The target is a bacterial transcriptional repressor.

Target sequence: MNTGKHYHTKQQKIILEYLMSGGQSYVTVSQIAAHLKEQGQSVGLTTIYRHLDKFEQEGLVHKIVLDGNSGAHYQYACEDEGSFLLKCEGCGNMIPMACSHMEELYDHVLEEHSFQVNPHRTMFYGMCNNCMAKEQKKGNKNE

Starting minibinder sequence: GPSPDERRLRALAYNQEQAALDKEYLAEVQERMRRPGSGELAEIIATAKRDIANLKETIRRLENA

The predicted pose of the binder on its target:
Amino acid sequence: MNTGKHYHTKQQKIILEYLMSGGQSYVTVSQIAAHLKEQGQSVGLTTIYRHLDKFEQEGLVHKIVLDGNSGAHYQYACEDEGSFLLKCEGCGNMIPMACSHMEELYDHVLEEHSFQVNPHRTMFYGMCNNCMAKEQKKGNKNE
Amino acid sequence: GPSPDERRLRALAYNQEQAALDKEYLAEVQERMRRPGSGELAEIIATAKRDIANLKETIRRLENA
């Protein structure tokens, strides 16, 4: 019987392949829709939301909701351990990362504080290298 | 290849199925919206309502063709 939950349609395969090609990158539904259109698939945004909800339920995709009107972002759930995000407050770039030290921290929080961290919604806010360099040059010029 | 009428009937069936799926999804998301901390669902709900309205118009055109 071919009714198992691992069956994927052509549209679903295209979405998953797109997400896999992005590695740890997060994308919006609008970006997925644009990619599908390039592949000859014209689908409504709600259809894409339905596919992504199914993938999240299956553990194939991770979802993060950013502050403000940025909306939901989606990432392929690869075998990365210790995933997290860096958000630059200077330029707004969002940088997905993976580090084994963060996996150790997540395990510690679970074991010692009975709280299961969601690694793909864990974000550090700060300043990227380019923005730090601009602030340092600004400070030096004031001398 | 398929006649123009066969293409129209296939398109009609496809859009009717998508509208039914989107309506079911809208109801599910609206129920989830009742829980605290689900603010991102508001945009999804607005999108689904817009998509359903567009599908209804497309269905109307295909029925009248």
């Amino acid at each position: 019987m071919n009714t198992g939950k691992h069956y994927h349609t052509k549209q679903q395969k295209i979405i998953l392949e797109y997400l896999m090609s992005g590695g740890q990158s997060y994308v919006t539904v609008s970006q997925i829709a644009a990619h599908l259109k390039e592949q000859g698939q014209s689908v409504g945004l709600t259809t894409i939301y339905r596919h992504l909800d199914k993938f999240e339920q299956e553990g194939l995709v991770h979802k993060i909701v950013l502050d403000g009107n940025s909306g939901a972002h989606y990432q392929y759930a690869c075998e990365d351990e210790g995933s997290f995000l860096l958000k630059c407050e200077g330029c707004g770039n969002m940088i997905p990362m993976a580090c084994s030290h963060m996996e150790e921290l997540y395990d510690h929080v679970l074991e010692e504080h009975s709280f299961q961290v969601n690694p793909h919604r864990t974000m550090f806010y700060g300043m990227c290298n380019n923005c730090m360099a601009k602030e340092q040059k600004k400070g030096n010029k004031n001398e | 290849g398929p006649s123009p009428d066969e293409r129209r009937l296939r398109a009609l069936a496809y859009n009717q199925e998508q509208a039914a799926l989107d309506k079911e999804y809208l109801a599910e998301v609206q129920e989830r919206m009742r829980r605290p901390g689900s603010g991102e669902l508001a945009e999804i709900i607005a999108t689904a309502k817009r998509d359903i309205a567009n599908l209804k118009e497309t269905i109307r055109r295909l029925e009248n063709a």

All structures and binding effects described here are computed predictions, not measurements.

What happens to affinity when D5E, L21E and T47I are introduced into the binder?

Predicted affinity falls, so the starting design remains the incumbent, the best so far. Binder Glu21 adds a salt bridge to target Arg50, Ile47 rests against target Leu45 and Tyr49 as threonine did, and position 5 makes no steady contact. Elsewhere, binder Gln18 loses its hydrogen bond to target Arg50 and Glu40 its packing against target Lys63, which may outweigh the gain.

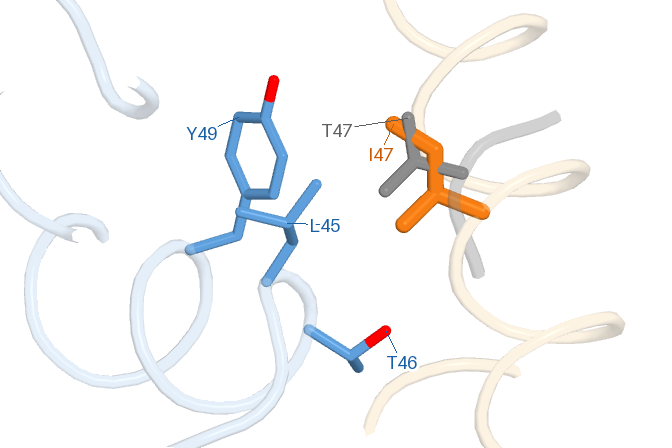
T47I is shown with the old side chain in gray, the new one in orange, and target Leu45, Thr46 and Tyr49 in blue. Only one of the repeated predictions is pictured each time, with dashes for its possible hydrogen bonds; the discussion ignores those that don't recur across predictions.

Do Y25K, R32K and E40L improve binding, or are they a liability?

They are a large predicted liability, leaving no reliable bound structure. In the incumbent, Tyr25 lies against target Thr46, Tyr49, Arg50 and Asp53 and hydrogen-bonds to that aspartate. Binder Arg32 and Glu40 form salt bridges with target Asp53 and Lys63, respectively. Losing the ring while disturbing both charge pairs probably removes too much support.

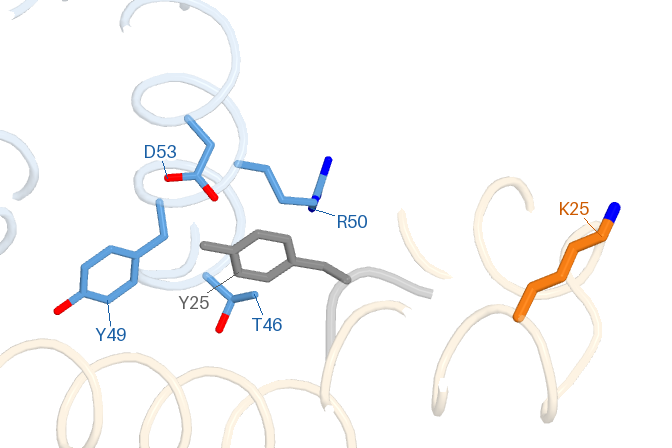
Y25K is overlaid on the incumbent's pose beside target Thr46, Tyr49, Arg50 and Asp53.

Is the pairing of R7I and A13E harmful or helpful?

Helpful, according to the prediction, and both substitutions enter the incumbent. Neither of these first-helix positions touches the target steadily before or after, so the contacts do not explain the gain.

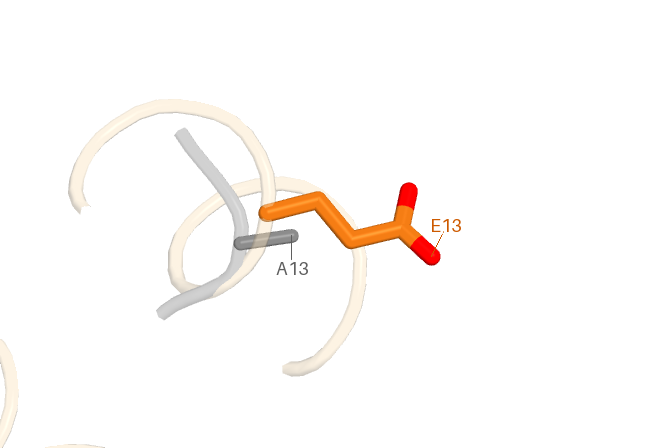
A13E is shown with no target residue near enough to draw.

Are Y14F and E43L likely to improve, impair or maintain binding?

They are expected to impair it greatly, and the variant cannot be placed with confidence. Binder Tyr14, which leans on target Tyr7, loses its hydroxyl, while Glu43, which has no steady partner on the target, gives way to a hydrophobic side chain. These modest contacts do not account for so large a loss.

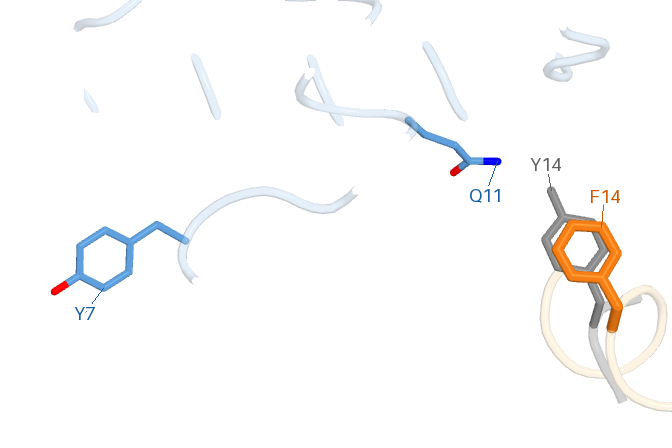
Y14F appears near target Tyr7 and Gln11.

Would Q18Y with R32N count as an affinity-maturing step?

No, it sharply erodes predicted affinity, and no convincing complex emerges. Binder Gln18 hydrogen-bonds to target Tyr7 and Arg50 in the incumbent, a polar site where tyrosine may be too bulky. Asparagine at position 32 is short and neutral, so it cannot reproduce arginine's salt bridge to target Asp53.

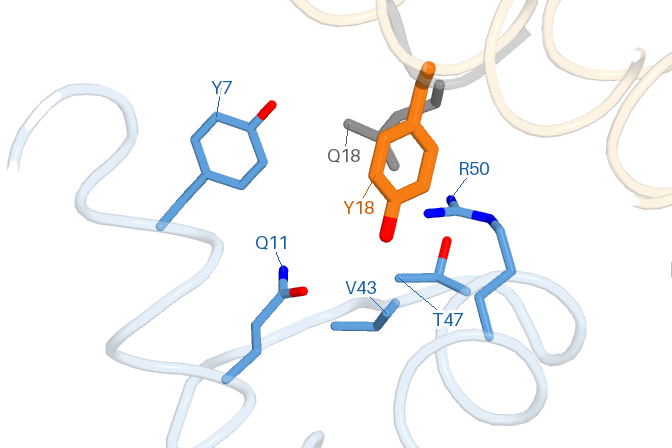
Q18Y is laid onto the incumbent's pose among target Tyr7, Gln11, Thr47 and Arg50.

How does affinity respond to L21E, E40H and D51E?

Computed affinity rises, and all three are carried forward. Where Leu21 only rested against target Arg50, Glu21 forms a salt bridge with it and also touches and hydrogen-bonds to target His8. On the binder's second helix, Glu51 keeps aspartate's hydrogen bonds to the backbone of target Leu45 and Thr46 and to the Thr46 side chain, while its packing shifts from Thr46 to Gly44 and Leu45.

Binder His40 stays against target Val65 but gives up Lys63, and binder Gln18 loses its bond to target Arg50. The new glutamate contacts plausibly outweigh these losses, though no single substitution can take the credit, and L21E was also part of the unfavorable first step.

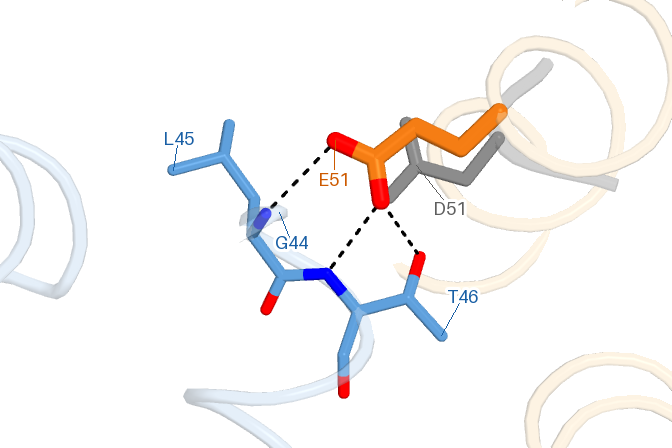
D51E is shown beside target Gly44, Leu45 and Thr46.

Are Y14F and G39P an improvement or a liability?

They are a predicted liability, and the incumbent stands. Binder Phe14 meets target Tyr7 just as tyrosine did, and position 39, in the second helix, has no lasting contact either way. The contacts offer no clear cause.

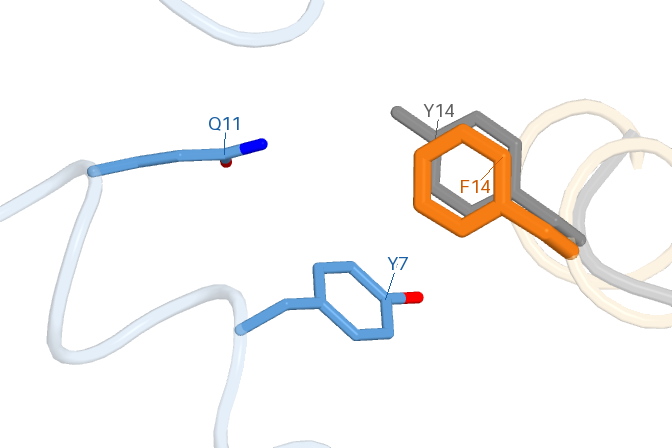
Y14F is drawn with target Tyr7 and Gln11.

Is it harmful or helpful to combine Q18E with G39P?

Harmful, the prediction suggests. Binder position 18 keeps its hydrogen bond to target Thr47, trades another from target Tyr7 to His8, and gains a salt bridge with Arg50, while binder Pro39 makes no steady contact. This looks favorable and leaves the loss unexplained, although binder Glu18 and Glu21 might compete for the same partners.

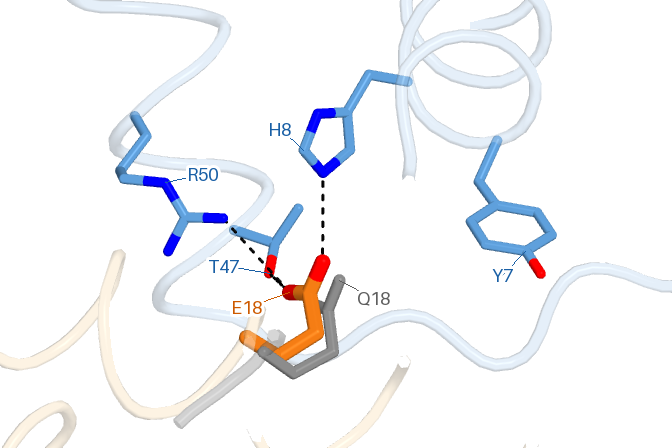
Q18E sits among target Tyr7, His8, Thr47 and Arg50.

Should Y25R and E51F improve, impair or maintain binding?

They likely impair it severely, with no dependable binding mode predicted. Arginine replaces the binder's Tyr25 ring with a positive charge near target Arg50, which may repel it. Phenylalanine cannot make the hydrogen bonds that tie binder Glu51 to target Leu45 and Thr46.

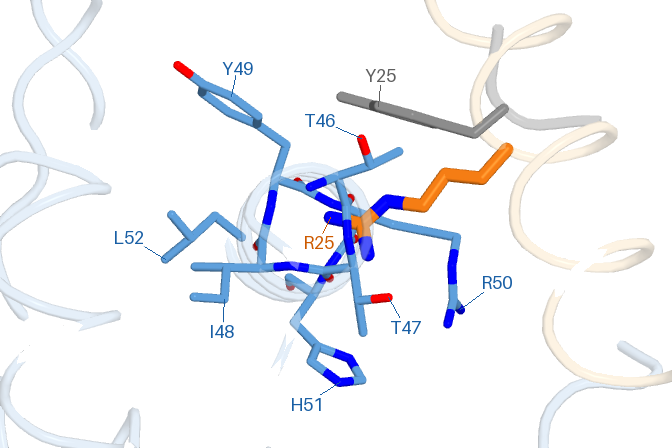
Y25R is superimposed on the incumbent's pose near target Thr46, Tyr49 and Arg50.

Would P36G with G39P mature affinity?

Yes, modelled affinity improves, and both join the incumbent. Neither loop position 36 nor helix position 39 holds a target contact before or after, so any effect is presumably indirect. A flexible glycine in the loop might suit a rigid proline early in the helix, which could be why G39P fares better here than with its earlier partners.

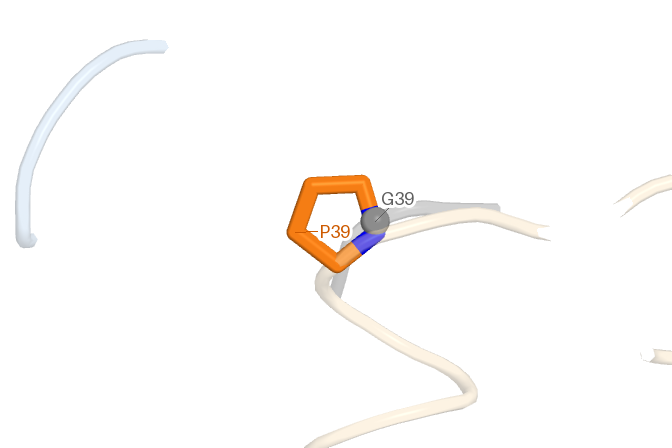
G39P is shown with no target residue within drawing range.

What becomes of affinity with E21Y and I44E?

Predicted affinity falls steeply. Binder Tyr21 merely lies against target Arg50, forfeiting glutamate's salt bridge and its hydrogen bonds to target Tyr7 and His8. Binder Glu44 still touches target Tyr49, but puts a charge where a hydrophobic side chain met the ring. The disturbance seems to spread: binder Tyr25 loses its contact with target Thr46 and its hydrogen bond to Asp53, and binder Glu28 comes close to that like-charged aspartate. New packing of binder His40 against target Lys63 apparently cannot compensate.

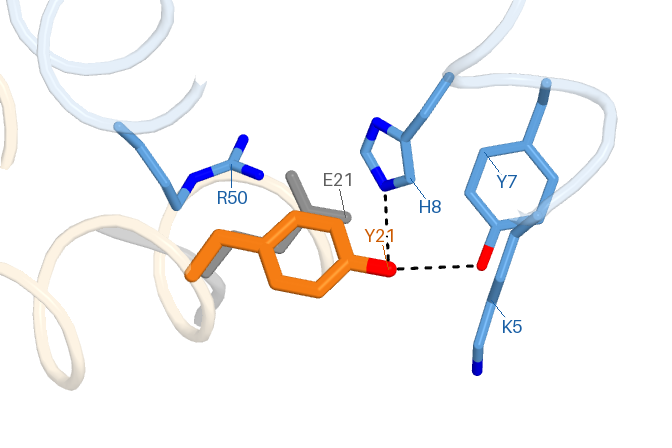
E21Y appears with target Lys5, Tyr7, His8 and Arg50.

Do T47V and A48L improve binding, or work against it?

They work strongly against predicted binding, and the binder's placement becomes uncertain. In the incumbent, Thr47 rests on target Leu45 and Ala48 just grazes target Thr46. Valine keeps threonine's shape but lacks its hydroxyl, and leucine may need more room than position 48 offers.

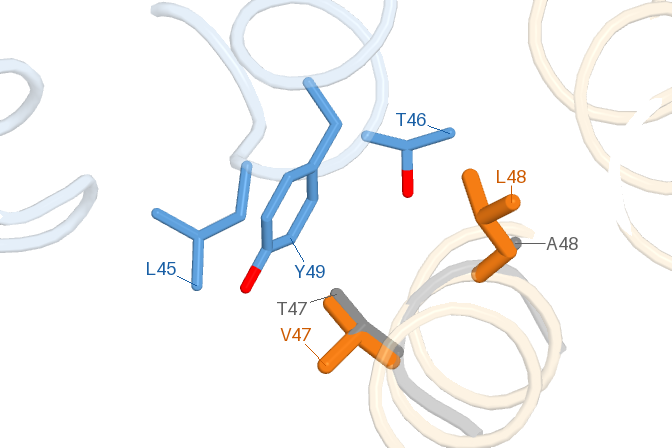
T47V and A48L are overlaid on the incumbent's pose by target Leu45, Thr46 and Tyr49.

Are E43V and A48Y harmful or helpful?

Very harmful, as computed, with no trustworthy bound arrangement. Binder Glu43 only brushes target Tyr49, so there is little direct contact to lose. As in the previous step, a larger residue replaces binder Ala48, which suggests crowding near target Thr46, though neither step isolates that substitution.

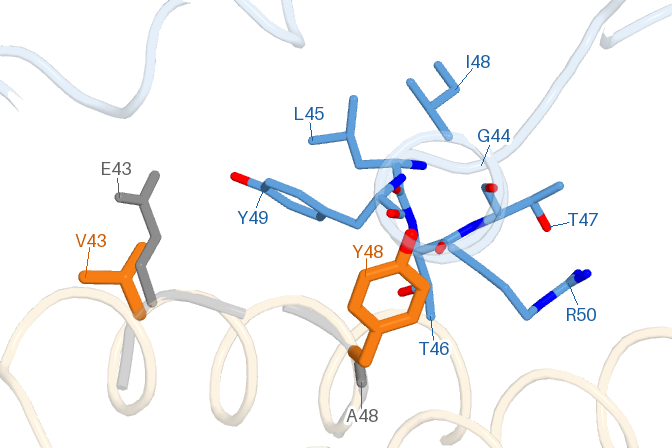
E43V and A48Y are placed on the incumbent's pose alongside target Gly44 through Arg50.

Would Y14Q and E43D improve, impair or maintain binding?

They are predicted to roughly maintain it, and the incumbent is retained. The faint contacts of binder Tyr14 with target Ser42 and binder Glu43 with target Tyr49 disappear. Binder His40 gains packing against target Ala72, while Glu21 loses its hydrogen bond to target His8. Neither replaced side chain appears essential in this design.

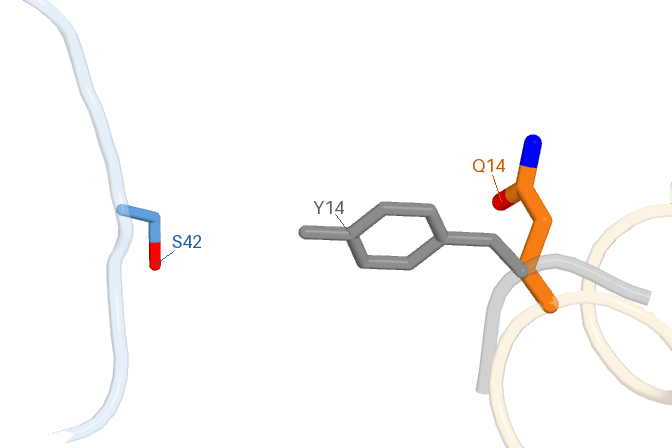
Y14Q is shown near target Ser42.

Could E21A, D22A and Y25Q be considered affinity-maturing?

No, they badly erode computed affinity, and the complex is no longer well defined. The alanines strip away binder Glu21's polar links to target Tyr7, His8 and Arg50 and shorten binder Asp22, which sits against target Thr46. Glutamine at position 25 can hydrogen-bond, but probably cannot replace tyrosine's broad packing surface.

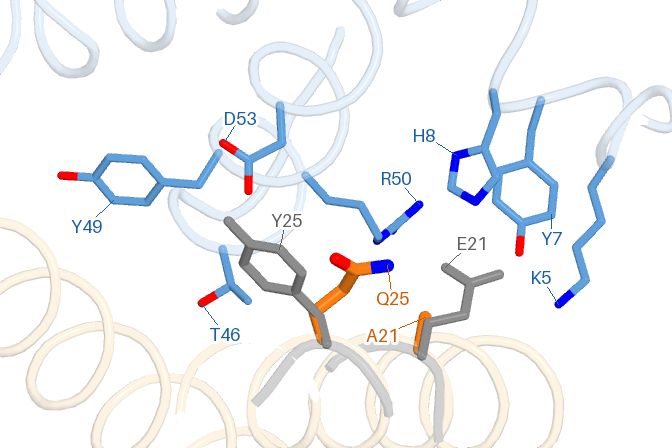
Y25Q and E21A are laid onto the incumbent's pose near target Tyr7, His8, Tyr49, Arg50 and Asp53.

What happens to affinity when the binder takes on E21R and Y25I?

It falls a long way in the prediction, which finds no settled fit. Arginine reverses the charge facing target Arg50, likely turning attraction into repulsion. Isoleucine is hydrophobic but has neither the flat ring of binder Tyr25 nor a hydroxyl to offer target Asp53.

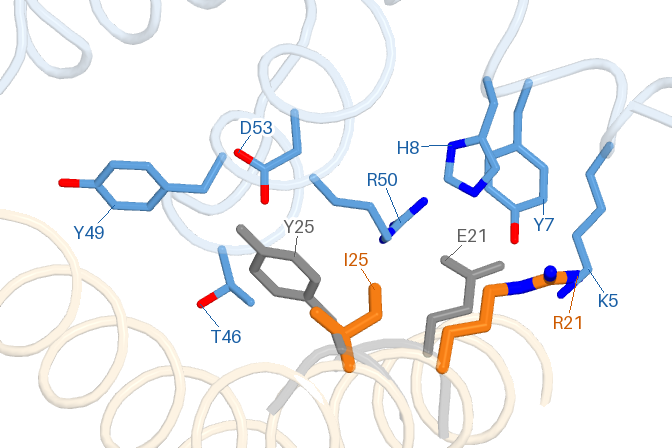
Y25I and E21R are superimposed on the incumbent's pose beside target His8, Tyr49, Arg50 and Asp53.

Do E21D, Y25G and I44P aid binding, or are they a liability?

They are a major predicted liability, and no credible docked structure results. Aspartate keeps the charge at binder position 21 but shortens its reach, while glycine removes the Tyr25 side chain altogether. Proline replaces the isoleucine that meets target Tyr49 and may also kink the binder's second helix.

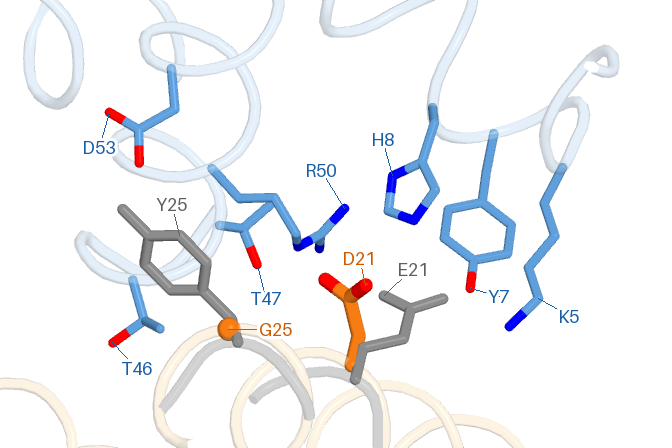
E21D and Y25G are overlaid on the incumbent's pose near target Tyr7, His8, Thr46, Arg50 and Asp53.

Is R32N together with T47Y harmful or helpful?

Markedly harmful, by prediction. Binder Asn32 has no steady target contact, so the salt bridge to target Asp53 is gone. Binder Tyr47 lies against target Leu45 as threonine did, gaining no new partner for its bulk. The missing charge pair is a plausible cause, though the larger side chain may contribute.

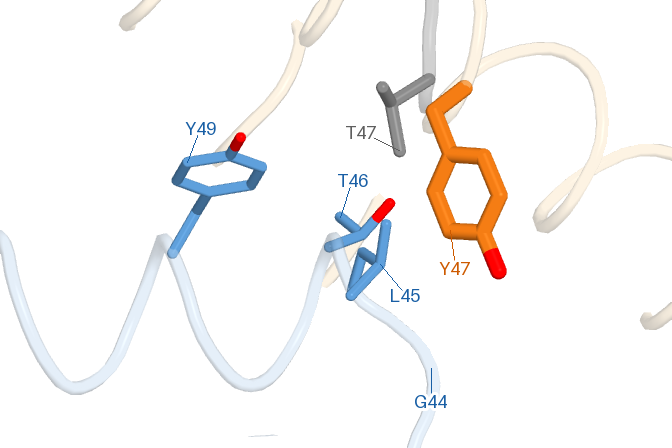
T47Y is drawn with target Gly44, Leu45, Thr46 and Tyr49.

Which design comes out best overall?

It is the incumbent carrying R7I, A13E, L21E, P36G, G39P, E40H and D51E. It is predicted to bind far better than the starting design, with a confidently modelled interface.

Final sequence: GPSPDEIRLRALEYNQEQAAEDKEYLAEVQERMRRGGSPHLAEIIATAKREIANLKETIRRLENA

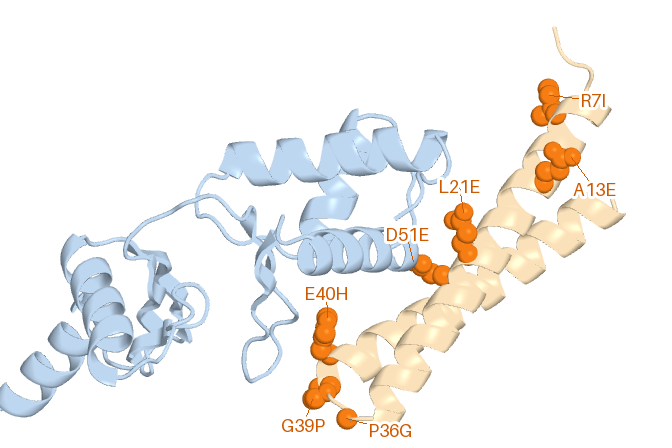
The whole final complex shows the target in pale blue and the binder in pale orange, with side chains that differ from the start as orange spheres.

What does this target want from a binder?

On the binder's first helix, the predictions favor tyrosine at 25, covering target Thr46, Tyr49 and Arg50 and hydrogen-bonding to Asp53. They favor flanking it with glutamate at 21, for target Tyr7, His8 and Arg50, and arginine at 32, for target Asp53. Binder Gln18 adds a neutral hydrogen bond to target Thr47, and Asp22 rests against target Thr46.

On the second helix, they favor glutamate at 51 to engage the backbone of target Leu45 and Thr46, hydrophobic isoleucine at 44 against target Tyr49, and compact threonine at 47 against target Leu45. Histidine at 40 is accommodated beside target Val65.

Because substitutions always come in groups, individual roles remain inferences. The predictions nonetheless argue against replacing binder Tyr25 or Arg32, shortening Glu21 or removing its negative charge, putting glutamate or proline at 44, or enlarging Ala48.